An arginine on one helix of the target sits where the two chains of an antibody meet: the light chain offers it a salt bridge, while the heavy chain brings another positive charge close by. The target is a corrinoid adenosyltransferase from an Elusimicrobiota bacterium, and the binder is an antibody Fv. Every structure and effect on binding here is a prediction model's guess, presumably a sensible one, and none has been measured.

Target sequence: MKTRLGKGDDGTTRLADGTRVRKSDPRVAACGELDELNCRLGAARAALPRRLRGLSRSLLRIQTELFEIGGRKPPPGRFVRALELELRAMQTALPSLEGFVLPGGRRASVELHLARSACRRAERAAAALSRPAPGALPYLNRLSDWLFAAARRAS

Starting antibody: VH: EVQLVESGGGLVQPGGSLRLSCAASGFTFSKFGIHWVRQAPGKGLEWVASIRPRSGRTSYADSVKGRFTISADTSKNTAYLQMNSLRAEDTAVYYCARNWFIVTHSGGYRDHPLDYWGQGTLVTVSS VL: DIQMTQSPSSLSASVGDRVTITCRASQSISDYLAWYQQKPGKAPKLLIYSSYVLESGVPSRFSGSRSGTDFTLTISSLQPEDFATYYCQQSYSSPFTFGQGTKVEIK

Modelled complex:
């Protein structure tokens, strides 16, 4: 006999802590946005050239960190610190930004801009929670800037 | 090996002028903001002014606006604080400090706090 | 201007004590709050940025937290080298104002 009901068929789902909630719950929406962001980072990694292996390693670390945040674990300060240090290094090496940046060009850069946009959606979804995990909003905010710098580097 | 070295402090009469210097080394000067923060004897820290050396963008505390001018010479990796119309309440140790800042994805700025400070130079305004 | 109200202005404590210092912003500053430590005759040293992120080389007994516009610096087990004056500063917008300081003294 085939499966009669899949997980979530009754309009509910389970959070990482085991709590059953409606799929319309803001916590479910935030988890969904974090999942999409993580997928976008995977797509960006697939598009990166070998000369940017360091950036690929950073994206893998970030995907692992997002998985923990999606599990409702508060990101430790060292996650934000790593983003800040990498962002500082990338921005120092990039030309000064004198004007408007349109997403486009090389595939890896386009994918990183798409990830940046998904990150901003994830941040908004997390901000809508009554009790977001401590540190989640600072992390997502810094990640948006990190992805912007990374997209410039990949262009 | 970041260094910020203040100089130019001393004794000056009320109404007088003084120019402080902050010589920077060990980092890309034009990529950082430079700040002046002062501390009156026995008192707390007071932010005074900042400059982004590349753009020349400046900000001032209300207590010094119109009297103090911050400037930078990127060819010398040096920031300056020109202090005019000095008053007794300007008596303080003046610290030079730096922050890094980023251009955000929306075109604005995000300022990091002051991650490196000089050792300060004393300004005394007294008759 | 954003006012930063720090409390207490001073406290006495023994080695090993848990110490808590608070700072309140007069308006929202997001998480853009720093904590500095200053010893007599020395320049301030950055301890914490983004309200809770430890600067490199800062011992893990220091921690920061935020609840709305209320920010807390905690020293979980005070050490002899921690007797100093502590300042908060907002880095949200200029003028980048400081709290008035909290002196932590030996009991």
């Amino acid at each position: 006999m085939k499966t009669r009901l899949g997980k979530g068929d009754d309009g509910t789902t389970r959070l990482a802590d085991g709590t059953r909630v409606r799929k319309s719950d803001p916590r479910v929406a935030a988890c969904g946005e974090l999942d999409e962001l993580n997928c976008r980072l995977g797509a960006a990694r697939a598009a990166l050239p070998r000369r940017l292996r360091g950036l690929s390693r950073s994206l893998l670390r970030i995907q692992t960190e997002l998985f923990e945040i999606g599990g409702r674990k508060p990101p430790p300060g060292r996650f934000v610190r790593a983003l800040e240090l990498e962002l500082r290094a990338m921005q120092t090496a990039l030309p000064s930004l004198e004007g408007f940046v349109l997403p486009g060009g090389r595939r890896a850069s386009v994918e990183l801009h798409l990830a940046r946009s998904a990150c901003r959606r994830a941040e908004r979804a997390a901000a809508a929670l009554s009790r977001p995990a401590p540190g989640a909003l600072p992390y997502l905010n810094r990640l948006s800037d990190w992805l912007f710098a990374a997209a410039r580097r990949a262009s | 090996e970041v260094q910020l070295v203040e100089s130019g402090g001393g004794l000056v009469q009320p109404g007088g002028s003084l120019r402080l210097s902050c010589a920077a080394s060990g980092f890309t000067f034009s990529k950082f903001g430079i700040h002046w923060v002062r501390q009156a004897p026995g008192k707390g820290l007071e932010w005074v002014a900042s400059i982004r050396p590349r753009s020349g963008r400046t900000s001032y505390a209300d207590s010094v606006k119109g009297r103090f001018t911050i400037s930078a010479d990127t060819s010398k990796n040096t920031a300056y604080l020109q202090m005019n119309s000095l008053r007794a309440e300007d008596t303080a140790v003046y610290y030079c400090a730096r922050n890094w800042f980023i251009v955000t994805h929306s075109g604005g700025y995000r300022d990091h706090p002051l991650d490196y400070w000089g050792q300060g130079t004393l300004v005394t305004v007294s008759s | 201007d954003i006012q930063m109200t720090q409390s207490p202005s001073s406290l006495s404590a023994s080695v090993g004590d848990r110490v808590t210092i608070t700072c309140r912003a007069s308006q929202s500053i997001s998480d853009y709050l720093a904590w500095y430590q200053q010893k007599p005759g020395k320049a301030p040293k950055l301890l914490i940025y983004s309200s809770y992120v430890l600067e490199s080389g800062v011992p893990s007994r220091f921690s920061g937290s935020r609840s709305g516009t209320d920010f807390t610096l905690t020293i979980s087990s005070l050490q002899p080298e921690d007797f100093a004056t502590y300042y908060c500063q907002q880095s949200y917008s200029s003028p980048f104002t400081f709290g008035q300081g909290t002196k932590v003294e030996i009991k």

Heavy and light chain residues carry the prefixes H: and L:, and target residues have none. Numbering is sequential along each chain. Each variant is built on the current lead, the best design so far, and its mutations carry forward only if it takes that place.

The first variant changes H:Phe32 to Ser in CDR-H1 and H:Thr104 to Asn in CDR-H3. The phenylalanine rests against Arg88, while the threonine only grazes Asp145 and Phe148. This variant scores far below the starting design. The model cannot place it reliably, so there are no new contacts to interpret. Losing the ring beside Arg88 may matter, but either mutation could be responsible.

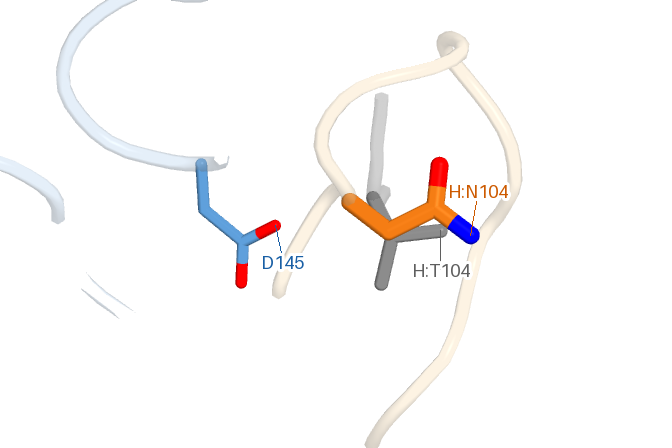
H:Thr104 to Asn near Asp145, with the old side chain gray, the new one orange and the target blue. Here and below, any dashes link polar atoms that lie close in one sampled model; the text goes by what most predictions agree on, which may be fewer bonds.

Next, H:Arg54 to Ser is paired with H:His105 to Phe. The arginine hydrogen-bonds to Ser96. The histidine lies among Arg116, Arg120, Ser144 and Phe148, bonding to Arg120 and, through a backbone hydrogen bond, to Asp145. Predicted binding is stronger, and this becomes the current lead. H:Ser54 makes no lasting contact, H:Phe105 settles against Pro103, His113, Arg116 and Phe148, and H:Lys31 now reaches Thr92. A nonpolar ring plausibly suits these proline and aromatic neighbours, though its contribution is not isolated.

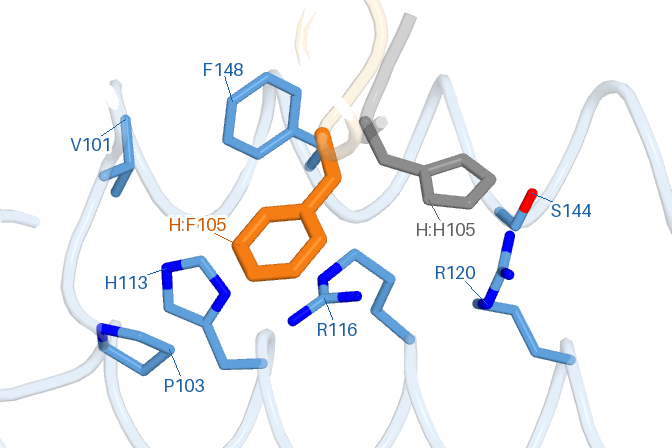
H:His105 to Phe among Pro103, His113, Arg116, Arg120 and Phe148.

Another variant takes H:Phe32 to Tyr, beside Arg88, and H:Arg110 to Ser. That arginine forms a salt bridge with Asp145 while sitting near the like charge of Arg142. The modelled interaction gets much weaker. H:Tyr32 hardly reaches Arg88, and H:Ser110 has no stable partner. The salt bridge may be worth more than any relief from repulsion, although looser contact with Arg88 could also contribute.

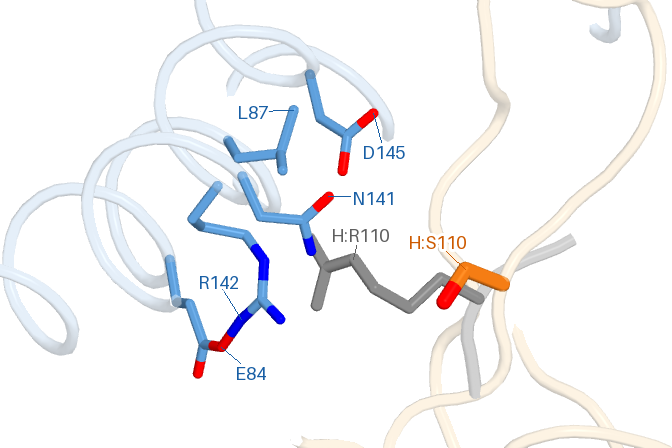
H:Arg110 to Ser, with Glu84, Arg142 and Asp145.

H:Lys31 to Ser comes with H:Arg98 to Glu. The lysine touches Thr92 and hydrogen-bonds to the backbone of Leu94, and the arginine lies close to positively charged Arg88. The pair is expected to reduce affinity. H:Ser31 only brushes Gln91 and Thr92, H:Glu98 scarcely meets Arg88, and L:Ser50 loses its bond to Arg142. Reversing the charge creates no salt bridge, so there is probably little to offset the lost contacts.

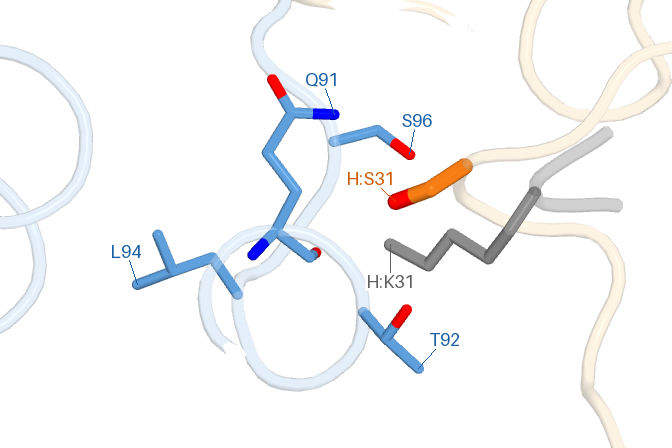
H:Lys31 to Ser beside Gln91, Thr92 and Leu94.

In CDR-L2, the mutations are L:Ser50 to Arg and L:Tyr52 to Val. The serine hydrogen-bonds to Arg142, and the tyrosine covers Gly77, Gly135 and Pro138. The result scores below the current lead. L:Arg50 contacts Pro138 and bonds to Asn141 but puts positive charge near Arg142, while L:Val52 just skims Pro138. Repulsion and the uncovered surface are both plausible costs.

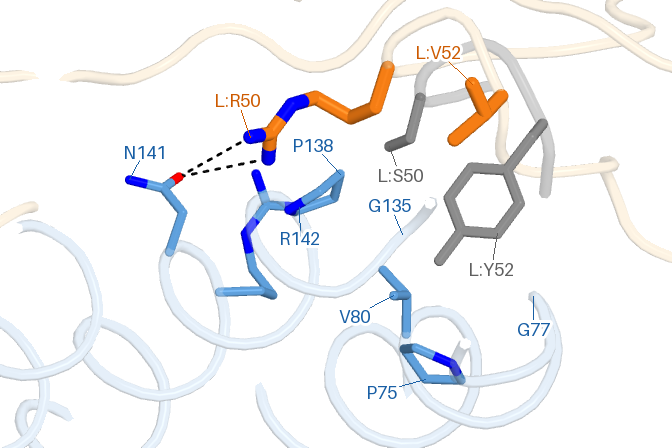
L:Ser50 to Arg and L:Tyr52 to Val, with Gly77, Pro138, Asn141 and Arg142.

Within CDR-H3, H:Ile102 to Asn is combined with H:Thr104 to Arg. The isoleucine presses against Leu87 and Asp145, and the threonine sits at the edge of Asp145 and Phe148. Predicted binding is far weaker, and no dependable bound structure emerges. A polar amide may be a poor neighbour for Leu87, and an added arginine may be unwelcome on an arginine-rich surface.

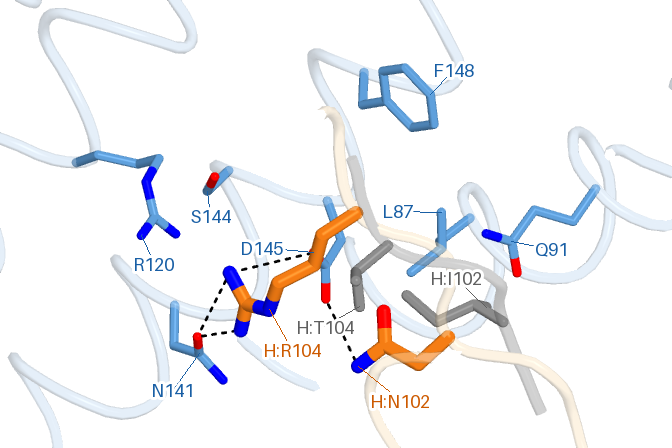
H:Ile102 to Asn and H:Thr104 to Arg near Leu87, Arg120, Asp145 and Phe148.

In the same loop, a variant changes H:Trp100 to Phe and H:Val103 to Gln. The tryptophan spans Glu84, Leu87 and Arg88, while the valine touches Leu97 and has a backbone hydrogen bond to Gln91. Together these are expected to enhance affinity, and both carry forward. H:Phe100 lies against Arg88 and Gln91. H:Gln103 keeps the valine's contacts and also leans on Gln91, so a closer fit around that residue may explain the gain.

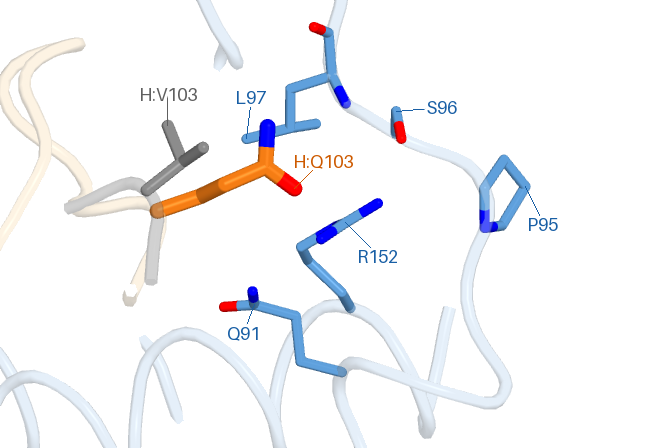
H:Val103 to Gln alongside Gln91 and Leu97.

H:Ser54 to Arg restores a starting residue and is tried with H:Phe101 to Tyr. The serine is only just in contact with Ser96, and the phenylalanine has a backbone hydrogen bond to Gln91. Predicted binding is essentially unchanged, so the current lead stays. H:Arg54 touches and bonds to Ser96, apparently to little benefit. H:Tyr101 keeps the backbone bond, which needs no particular ring.

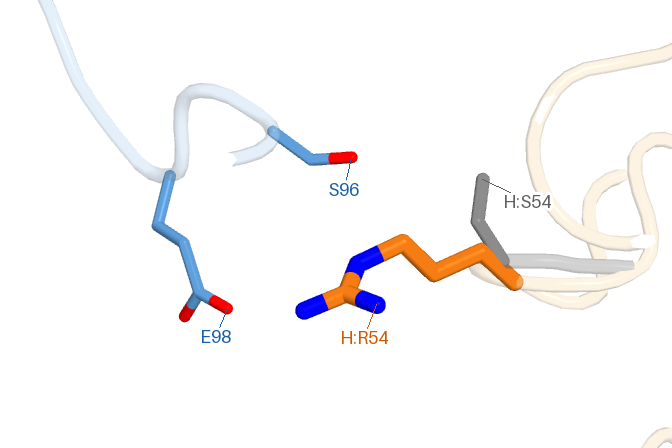
H:Ser54 to Arg near Ser96 and Glu98.

H:Phe101 to Tyr, at that bond to Gln91, is then paired with L:Asp31 to Ile. The aspartate, in CDR-L1, touches Pro138 and forms a salt bridge with Arg142. This combination scores far below the current lead. L:Ile31 still meets Pro138 but cannot pair with a charge, H:Tyr101 retains only a faint contact with Gln91, and H:Arg110 loses its bridge to Glu84. Since the tyrosine is tolerated in the preceding variant, suspicion falls on the isoleucine.

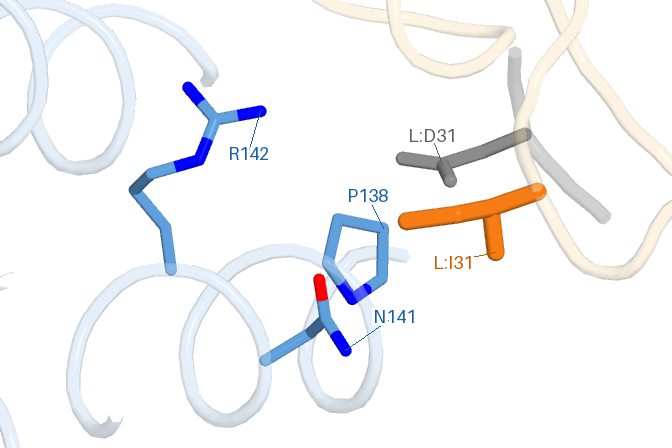
L:Asp31 to Ile beside Pro138, Asn141 and Arg142.

The following variant combines H:Ser54 to Arg, near Ser96, with L:Asp31 to Ile, at Pro138 and Arg142. The modelled interaction gets far weaker, with no trustworthy placement of the antibody. Both variants containing L:Ile31 fare badly, whereas their partner mutations are neutral together. This points to the salt bridge between L:Asp31 and Arg142 as an important support.

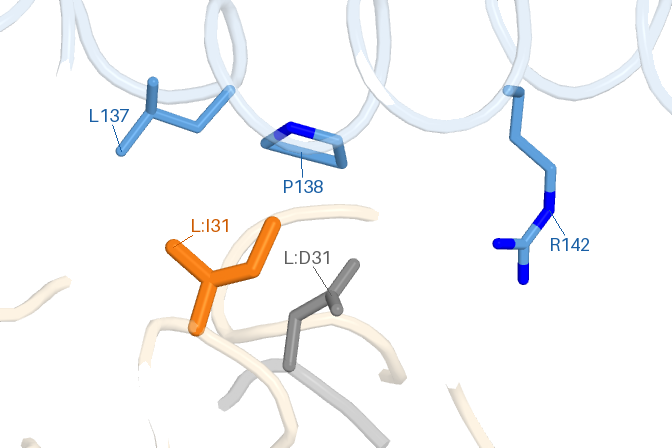
L:Asp31 to Ile with Leu137, Pro138 and Arg142.

Back in CDR-L2, L:Tyr52 to Asn accompanies L:Leu54 to Ile. The tyrosine lies across Gly77, Gly135 and Pro138, and the leucine has a backbone hydrogen bond to Arg81. Predicted binding is weaker. L:Ile54 preserves that bond, but L:Asn52 merely grazes Gly77. Glycines leave backbone exposed for a flat ring to cover, which may be why neither valine nor asparagine fills the tyrosine's role.

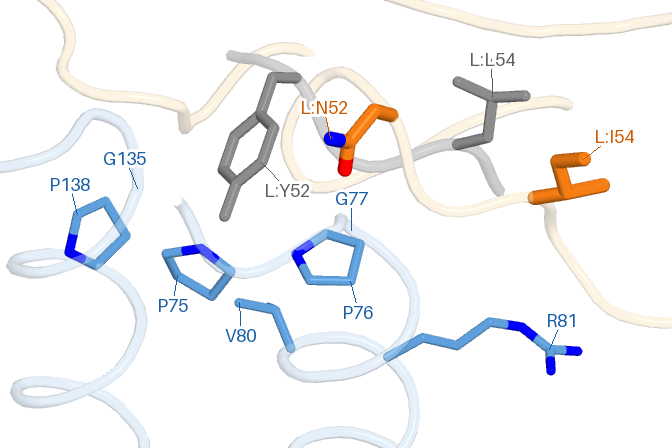
L:Tyr52 to Asn and L:Leu54 to Ile, with Gly77, Arg81, Gly135 and Pro138.

Next come H:Phe100 to Lys and H:Arg110 to Tyr. The phenylalanine contacts Arg88 and Gln91, and the arginine bridges Glu84 and Asp145 close to Arg142. These mutations are expected to reduce affinity sharply, and the model finds no convincing complex. Chemistry suggests a cost for each: lysine brings positive charge toward Arg88, and tyrosine leaves the acidic residues without their charged partner.

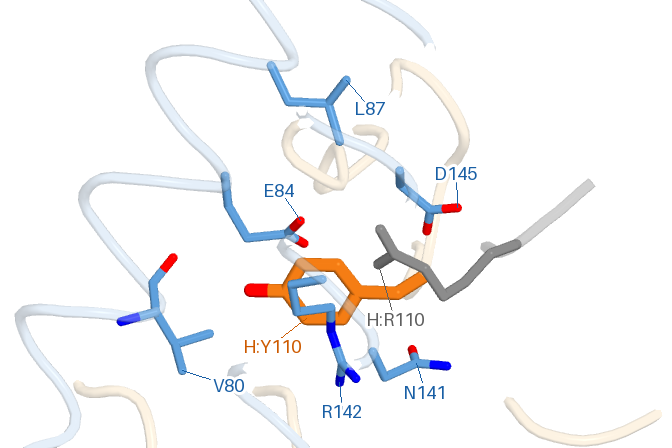
H:Arg110 to Tyr, laid onto the earlier design's pose, near Glu84, Arg142 and Asp145.

H:Phe32 to Trp is tried with H:Ile102 to Val. In the current lead the phenylalanine only brushes Arg88, while the isoleucine sits against Leu87 and Asp145. The variant scores above the current lead and replaces it. H:Trp32 makes fuller contact with Arg88, and H:Val102 keeps the isoleucine's partners. A broad indole suits an arginine's flat, charged end, which may explain the gain, though the smaller valine could also help.

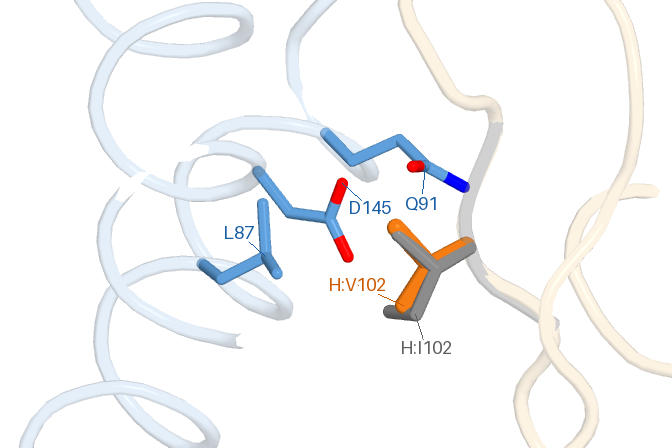
H:Ile102 to Val among Leu87, Gln91 and Asp145.

A further variant changes H:Val102 to Met and H:Phe105 to Gln. The valine touches Leu87 and Asp145, and the phenylalanine nestles among Pro103, His113, Arg116 and Phe148. Predicted binding is much weaker. H:Met102 trades Asp145 for Glu84, and H:Gln103 loses its bond to the Leu97 backbone. H:Gln105 bonds to Arg116 and takes up much the same contacts as the original histidine, leaving Pro103 and His113. These polar contacts may be a poor exchange for the ring's fit, or methionine may displace the loop.

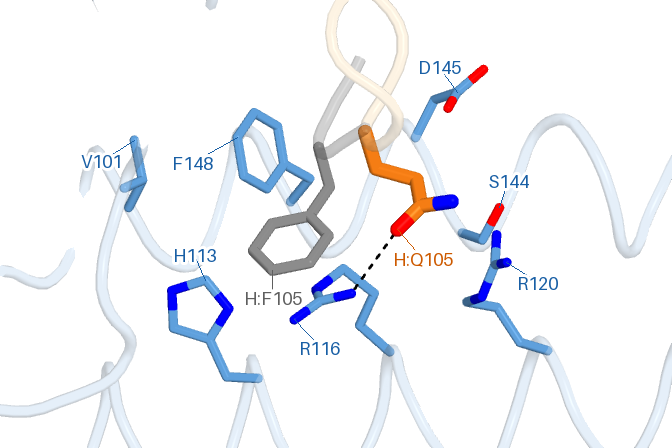
H:Phe105 to Gln among His113, Arg116, Arg120, Asp145 and Phe148.

H:Val102 to Tyr, at Leu87 and Asp145, is combined with L:Tyr32 to Asp, where the ring rests on Arg142. The modelled interaction gets weaker. H:Tyr102 reaches Gln91 and hydrogen-bonds to Asp145, and L:Asp32 forms a salt bridge with Arg142. However, H:Phe101 and H:Gln103 lose their backbone bonds to Gln91. The bulky tyrosine may push the loop out of position, costing more than the new bonds provide.

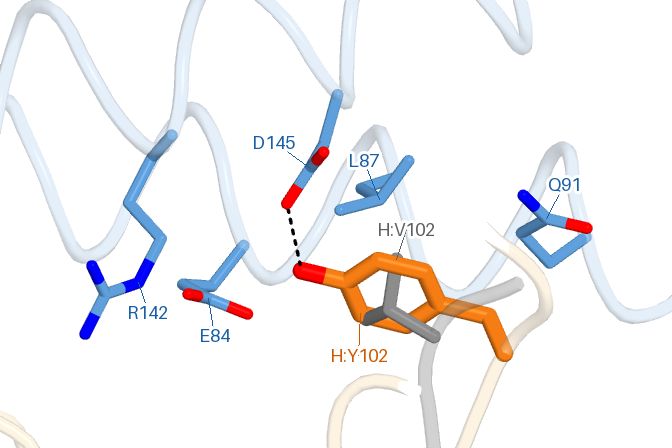
H:Val102 to Tyr beside Leu87, Gln91 and Asp145.

Another pairing is H:Thr28 to Tyr with H:Phe100 to Thr. The threonine being replaced skims Thr92, and the phenylalanine lies against Arg88 and Gln91. This variant scores far below the current lead and has no reliable bound arrangement. As with lysine at this position, losing the H:Phe100 ring is a plausible cause, though neither variant tests it alone.

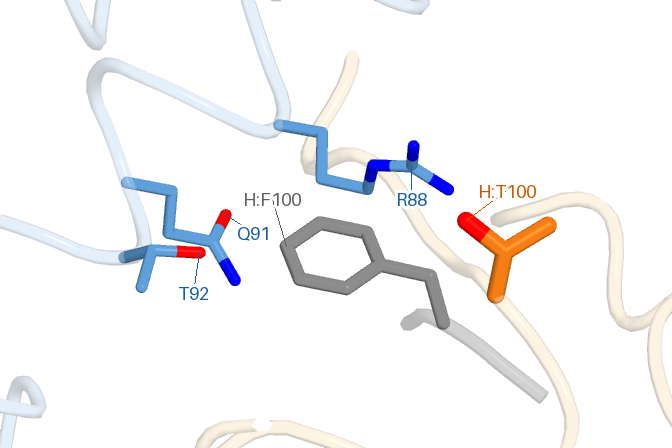
H:Phe100 to Thr, laid onto the earlier design's pose, with Arg88, Gln91 and Thr92.

The best design overall carries H:Phe32 to Trp, H:Arg54 to Ser, H:Trp100 to Phe, H:Ile102 to Val, H:Val103 to Gln and H:His105 to Phe, with the light chain unchanged. Its predicted binding is far stronger than the starting design's, and its interface is modelled with confidence.

Final antibody: VH: EVQLVESGGGLVQPGGSLRLSCAASGFTFSKWGIHWVRQAPGKGLEWVASIRPSSGRTSYADSVKGRFTISADTSKNTAYLQMNSLRAEDTAVYYCARNFFVQTFSGGYRDHPLDYWGQGTLVTVSS VL: DIQMTQSPSSLSASVGDRVTITCRASQSISDYLAWYQQKPGKAPKLLIYSSYVLESGVPSRFSGSRSGTDFTLTISSLQPEDFATYYCQQSYSSPFTFGQGTKVEIK

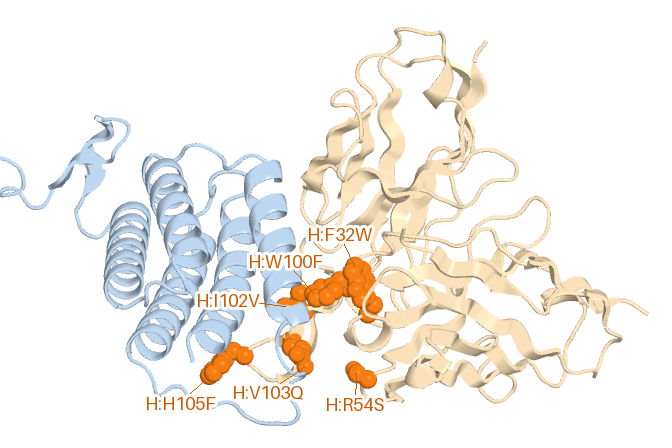
The final complex, with the target pale blue, the binder pale orange and side chains that differ from the start as orange spheres.

Because the mutations come in pairs, the target's preferences at single positions are inferences. The predictions favor aromatic rings around Arg88, supplied by H:Trp32 and H:Phe100, with H:Asp115 providing a salt bridge. They favor a compact nonpolar residue such as H:Val102 against Leu87, and a loop that lets H:Phe101 and H:Gln103 keep their backbone bonds to Gln91. Rings also suit the Pro103 and Phe148 patch, occupied by H:Phe105, and the glycine and proline surface under L:Tyr52. Opposite charges complete the fit, with H:Arg110 facing Glu84 and Asp145, and L:Asp31 facing Arg142.

The predictions argue against removing the H:Arg110 or L:Asp31 charges, replacing those rings with nonaromatic side chains, swapping H:Val102 for something polar, long or bulky, or adding positive charge beside Arg142. New hydrogen bonds and salt bridges appear to be a poor trade when they disturb the fit of CDR-H3 around Gln91.